# Substitutions in a minibinder against long neurotoxin LNTX1

The target was long neurotoxin LNTX1 from Ophiophagus hannah.

Target sequence: TKCYKTGERIISETCPPGQDLCYMKTWCDVFCGSRGRVIELGCTATCPTVKPHEQITCCSTDNCNPHPKMKQR

Starting binder: HLNNPLKEIEFKLSEKEVEEQFRILEIIAKALGEEIMRHEGITYMFIPIGNYLIEIVINERKKTLTFYIYRLN

All structures and outcomes here were computed, and none was confirmed by experiment.

1. The first design combined Pro5Glu + Phe22Gln + Ile36Glu + Met37Glu. In the starting binder, its parent, strand residue Met37 lay against toxin Ile39 and His67, while the others made marginal contact at most. With the parent as the baseline, predicted affinity stayed about level. Binder Glu5 gained a salt bridge to toxin Arg9, and Glu37 a hydrogen bond to toxin His67, but hydrogen bonds lost near the binder's N-terminus may have offset them.

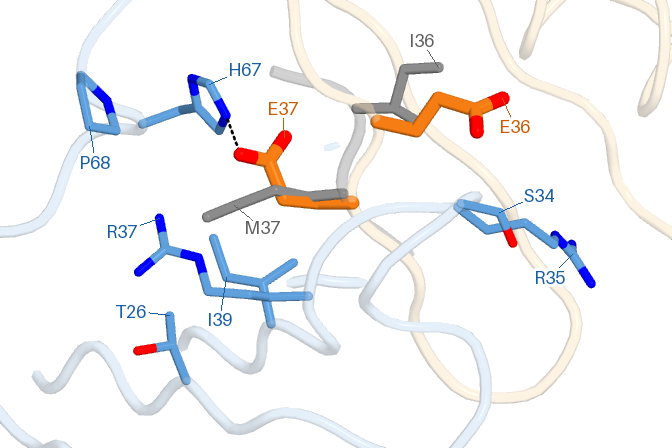
Met37Glu + Ile36Glu near toxin Arg35, Ile39 and His67, with old side chains gray, new ones orange and toxin residues blue. Here and below, any dashes link polar atoms that lie close in one sampled model; only those that persist from model to model count as bonds in the text.

2. Phe22His replaced a residue in the binder's first helix that had no lasting toxin contact. For this substitution, predicted binding was slightly higher, and the design became the parent. His22 rested against toxin Arg35, which also gained a salt bridge from binder Glu60. A smaller, polar ring may suit that charged neighbor better.

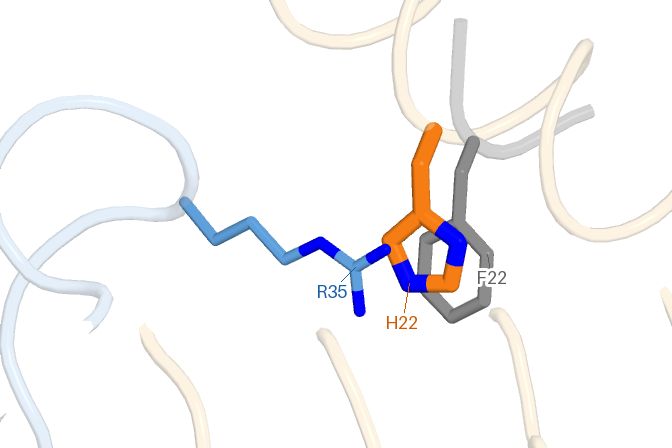
Phe22His beside toxin Arg35.

3. Val57His changed a residue in the binder's fourth strand that only grazed toxin Glu8. It made predicted binding far weaker. The complex could not be modelled reliably, so contacts offered no explanation. Valine favors strands, and a bulkier, polar histidine may have disturbed the binder's fold.

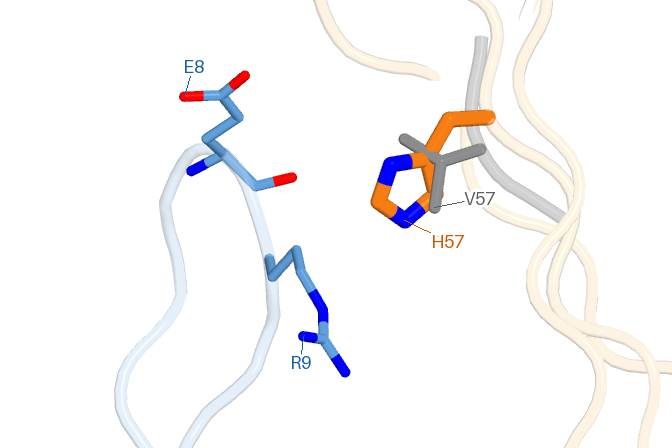
Val57His near toxin Glu8 and Arg9.

4. His22Leu + Met37Tyr + His39Phe altered the binder residues touching, respectively, toxin Arg35, toxin Ile39 and His67, and toxin Thr6 and Glu40. The computed interface was worse than the parent's. Both new rings kept the old partners, and Tyr37 added toxin Arg37. However, Leu22 left toxin Arg35, and binder Glu35 and Glu60 lost their salt bridges, which may have outweighed the added packing.

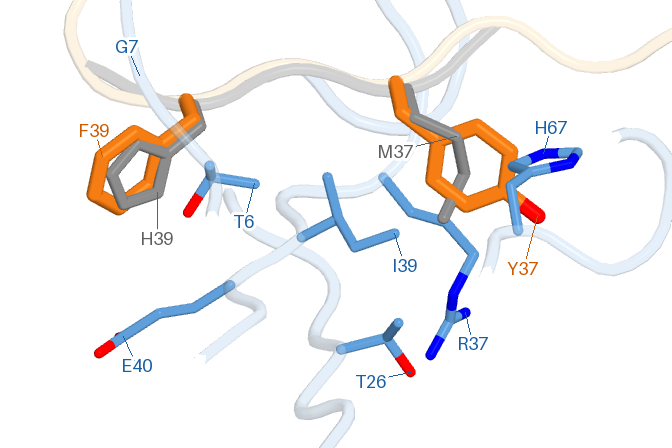
Met37Tyr + His39Phe among toxin Thr6, Arg37, Ile39, Glu40 and His67.

5. His22Leu + Ile36Pro + Met37Tyr repeated two of those substitutions and changed binder loop residue Ile36, which leaned on toxin Arg35. Relative to the parent, this was predicted to be a roughly equivalent binder, and it was not kept. Pro36 met toxin Gly36, and Tyr37 hydrogen-bonded to toxin Arg37. These gains perhaps balanced the contacts lost with toxin Arg35.

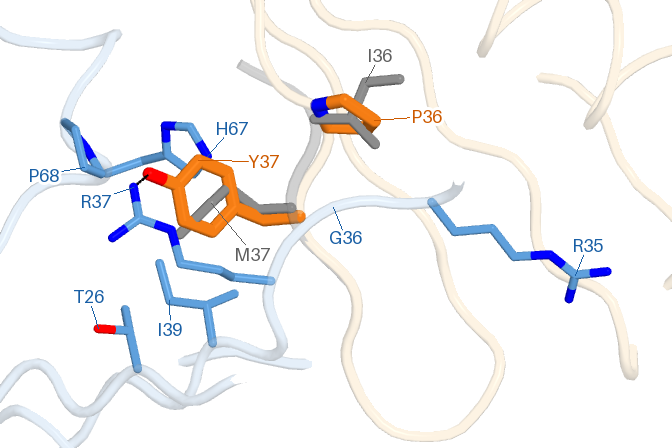
Met37Tyr + Ile36Pro near toxin Gly36, Arg37, Ile39 and His67.

6. Leu72Gln changed the binder's tail, where leucine brushed toxin Met70 and Gln72. Predicted affinity remained near the parent's baseline, so the parent stayed. The new glutamine hydrogen-bonded to the backbone of toxin Lys71, but binder His22 and Glu60 released toxin Arg35, suggesting an exchange of contacts without net benefit.

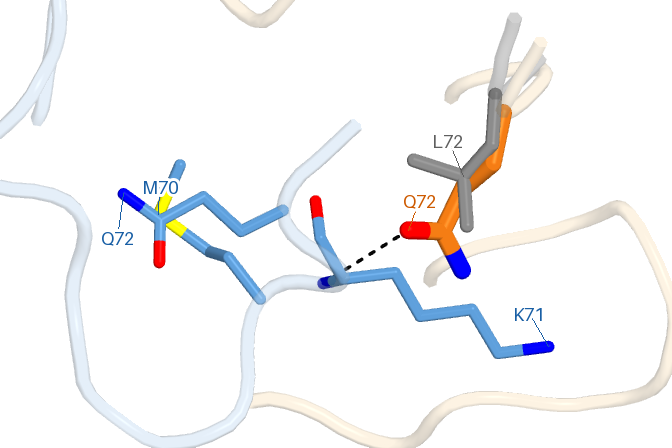
Leu72Gln beside toxin Met70, Lys71 and Gln72.

7. Next came Leu6Glu + Asn59Asp + Tyr70Glu + Leu72Gln. Of the old binder residues, only Tyr70, on the fifth strand, had a firm contact, a hydrogen bond to toxin Arg9. For this set, predicted binding was higher, and all four substitutions passed into the new parent. Binder Glu70 and Glu55 both formed salt bridges with toxin Arg9. That pairing plausibly outweighed placing binder Asp59 near the like-charged toxin Glu8, although no single substitution could be credited.

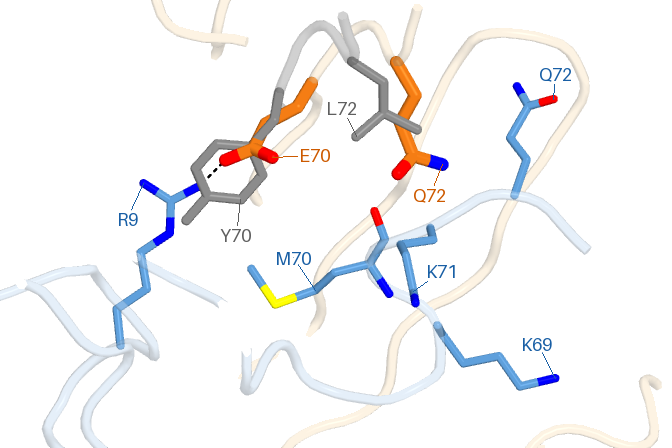
Leu72Gln + Tyr70Glu with toxin Arg9, Lys69, Met70 and Lys71.

8. Glu26Thr + Glu35Tyr + Phe46Leu + Tyr68Gln changed residues across the interface. Binder Glu26 had touched toxin Ser34, Glu35 had paired with toxin Arg37, and Tyr68 had lain against toxin Arg9. Binder Phe46, on the third strand, had nestled among toxin Ile10, His67, Lys69 and Met70. Together the substitutions made predicted binding far weaker, and no dependable bound arrangement emerged. Removing both a salt bridge and aromatic packing was a plausible cause.

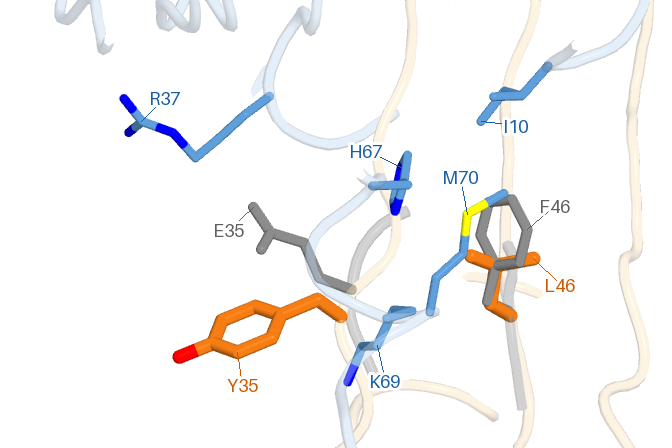
Phe46Leu + Glu35Tyr near toxin Ile10, Arg37, His67 and Met70.

9. His39Phe was tried alone, at the binder's second-strand position facing toxin Thr6 and Glu40. The computed interface was about equal to that of the parent, which was retained. Phenylalanine touched the same residues, suggesting that a flat ring mattered more here than histidine's polarity.

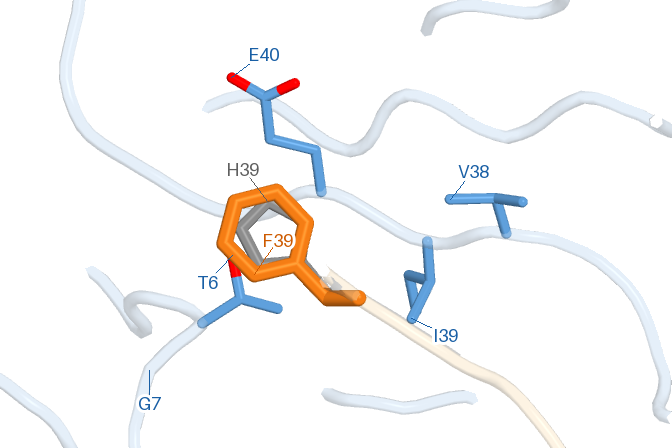
His39Phe beside toxin Thr6 and Glu40.

10. His22Leu + Met37Tyr + His39Phe returned on the current parent, where the old residues touched toxin Arg35, Ile39, and Thr6 with Glu40, respectively. Relative to that parent, the design was a poorer predicted binder. Tyr37 broadened the packing, but Leu22 again lost toxin Arg35, and binder Glu35 lost its salt bridge to toxin Arg37. Since His39Phe alone was neutral, the cost probably involved the other substitutions.

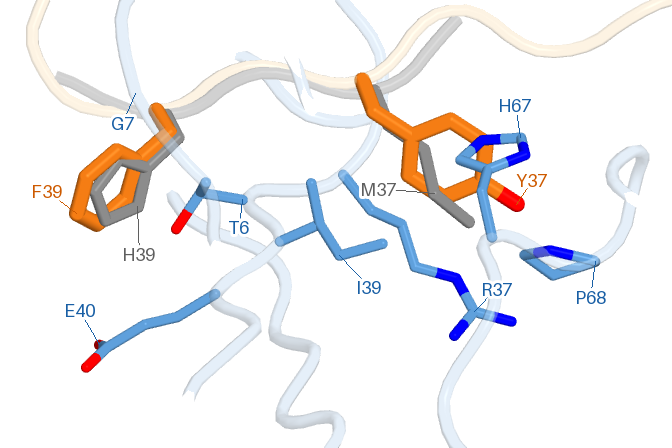
Met37Tyr + His39Phe near toxin Thr6, Arg37, Ile39 and Glu40.

11. In Asn4Leu + Ile36Pro + Met37Tyr, binder Asn4 had lacked a stable partner, and Met37 had touched toxin Ile39. Binder Ile36 had contacted toxin Arg35 and shared a backbone hydrogen bond with toxin Arg37. Against the parent's baseline, predicted affinity rose, and this design became the parent. Leu4 stayed unengaged, Pro36 lay against toxin Arg35 and Gly36, and Tyr37 hydrogen-bonded to toxin Arg37 while covering toxin Ile39 and His67. Unlike design 5, this one kept binder His22, which may have let the pair pay off, though the backgrounds also differed elsewhere.

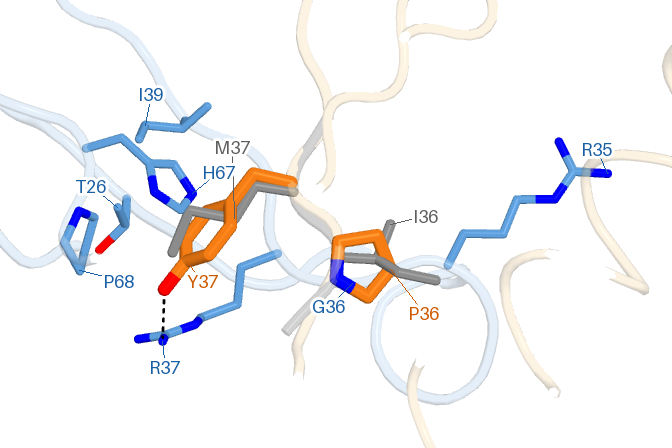
Met37Tyr + Ile36Pro among toxin Arg35, Gly36, Arg37, Ile39 and His67.

12. Pro36Ile reversed only the binder's loop substitution beside toxin Arg35 and Gly36. For this reversal, predicted binding was lower, so proline stayed. Isoleucine kept both neighbors and even regained the backbone hydrogen bond, but binder Glu35 lost its own bond to the backbone of toxin Arg37. Proline restricts backbone rotation and may have held the loop in a useful shape.

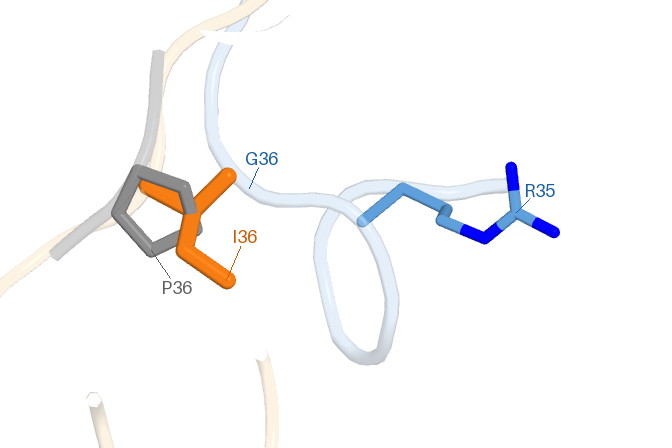
Pro36Ile beside toxin Arg35 and Gly36.

13. Leu4Lys + Pro36Leu + Phe46Trp + Gln72Leu changed two peripheral binder residues, the same proline, and the phenylalanine among toxin Ile10, His67, Lys69 and Met70. The set made predicted binding weaker. Leu36 no longer touched toxin Gly36, and Trp46 lost toxin Met70. A looser loop or an oversized ring could have been responsible.

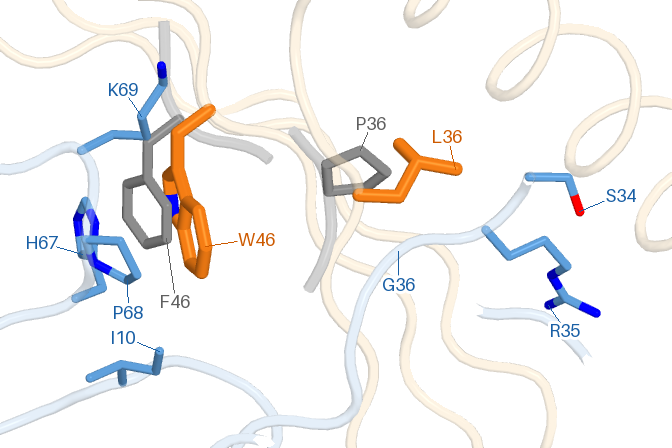
Phe46Trp + Pro36Leu near toxin Ile10, Arg35, Gly36, His67 and Lys69.

14. His39Lys replaced the binder ring lying against toxin Thr6 and Glu40. The computed interface was far worse than the parent's, even though Lys39 formed a salt bridge with toxin Glu40. A flexible, charged chain may have packed less well than either ring and cost more to strip of water, but the contacts did not fully explain so large a drop.

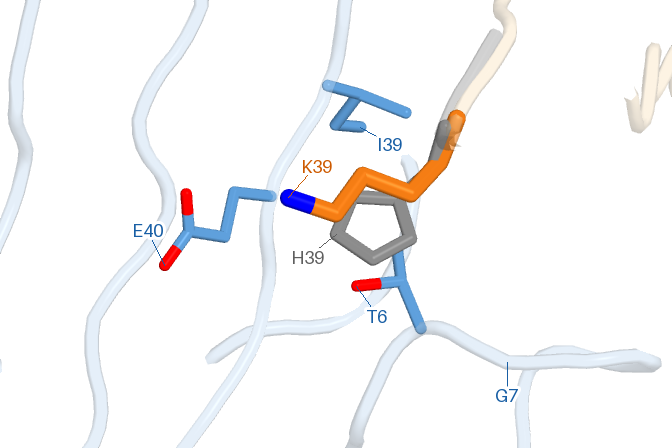
His39Lys beside toxin Thr6 and Glu40.

15. Glu26Gln removed the charge from a binder helix residue touching toxin Ser34. Relative to the parent, it gave an essentially equivalent predicted binder and was not adopted. Gln26 kept the contact and added a hydrogen bond to that serine's backbone, so the charge appeared dispensable.

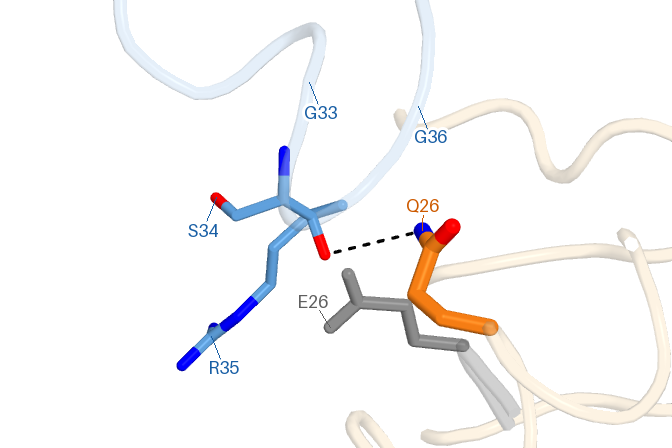
Glu26Gln near toxin Ser34 and Arg35.

16. Glu34Asp shortened a binder loop residue that formed a salt bridge with toxin Lys69. With the parent as the baseline, predicted affinity fell. Asp34 preserved that bridge, but neighboring binder Glu35 lost its salt bridge and hydrogen bond to toxin Arg37. Reaching the lysine with a shorter side chain may have displaced the loop.

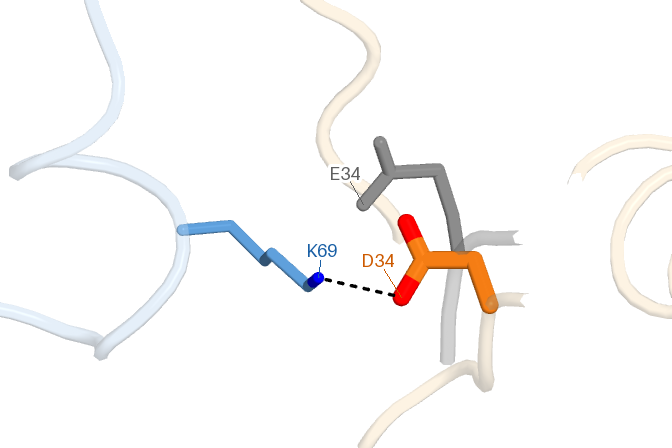
Glu34Asp beside toxin Lys69.

17. Glu6Asp + Arg71Gln + Asn73Tyr changed binder Glu6, which by now paired with toxin Arg9, and two C-terminal residues without stable contacts. For this set, predicted binding was lower. Asp6 lost the salt bridge, and Tyr73 merely skimmed toxin Lys71. Aspartate's shorter reach was a plausible cause, although it was not tested alone.

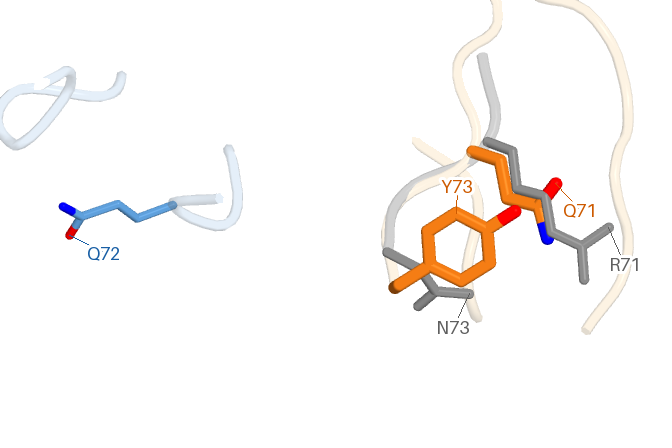
Asn73Tyr + Arg71Gln near toxin Gln72.

Design 11 was the best overall, with far better predicted binding than the start and an interface modelled with moderate confidence. It carried Asn4Leu + Leu6Glu + Phe22His + Ile36Pro + Met37Tyr + Asn59Asp + Tyr70Glu + Leu72Gln.

Final binder: HLNLPEKEIEFKLSEKEVEEQHRILEIIAKALGEEPYRHEGITYMFIPIGNYLIEIVIDERKKTLTFYIERQN

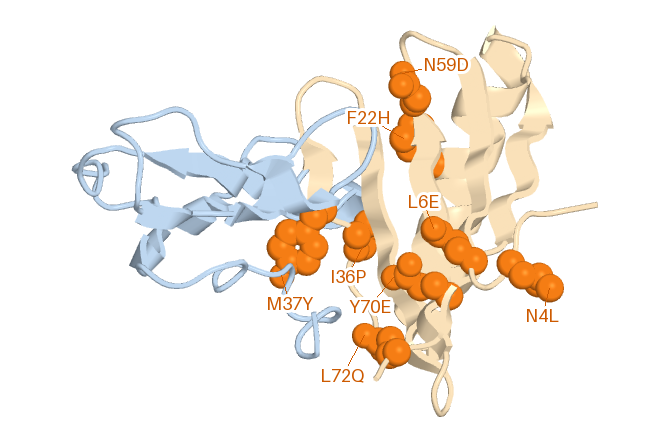
The final complex, with the toxin pale blue, the binder pale orange and side chains that differ from the start as orange spheres.

The predictions favored a binder that met the toxin's basic residues with glutamates: binder positions 6, 55 and 70 for toxin Arg9, position 34 for toxin Lys69, position 35 for toxin Arg37, and position 60 for toxin Arg35. They also favored histidine at binder position 22, a rigid proline at 36 alongside tyrosine at 37, and a flat ring at 39. Phenylalanine at 46 appeared worth keeping, though it was only replaced in combinations. Binder Arg38, which paired with toxin Asp29 and the toxin backbone, and binder Tyr44, which covered toxin Arg9, Ile10 and Ile39, were central to the modelled interface but never varied.

The predictions disfavored lysine at binder position 39, histidine at 57, aspartate at 34 and a return to isoleucine at 36. Less directly, they argued against leucine at 22 and aspartate at 6. An added hydrogen bond or salt bridge often brought no predicted gain when existing contacts slipped, especially those around toxin Arg35 and Arg37.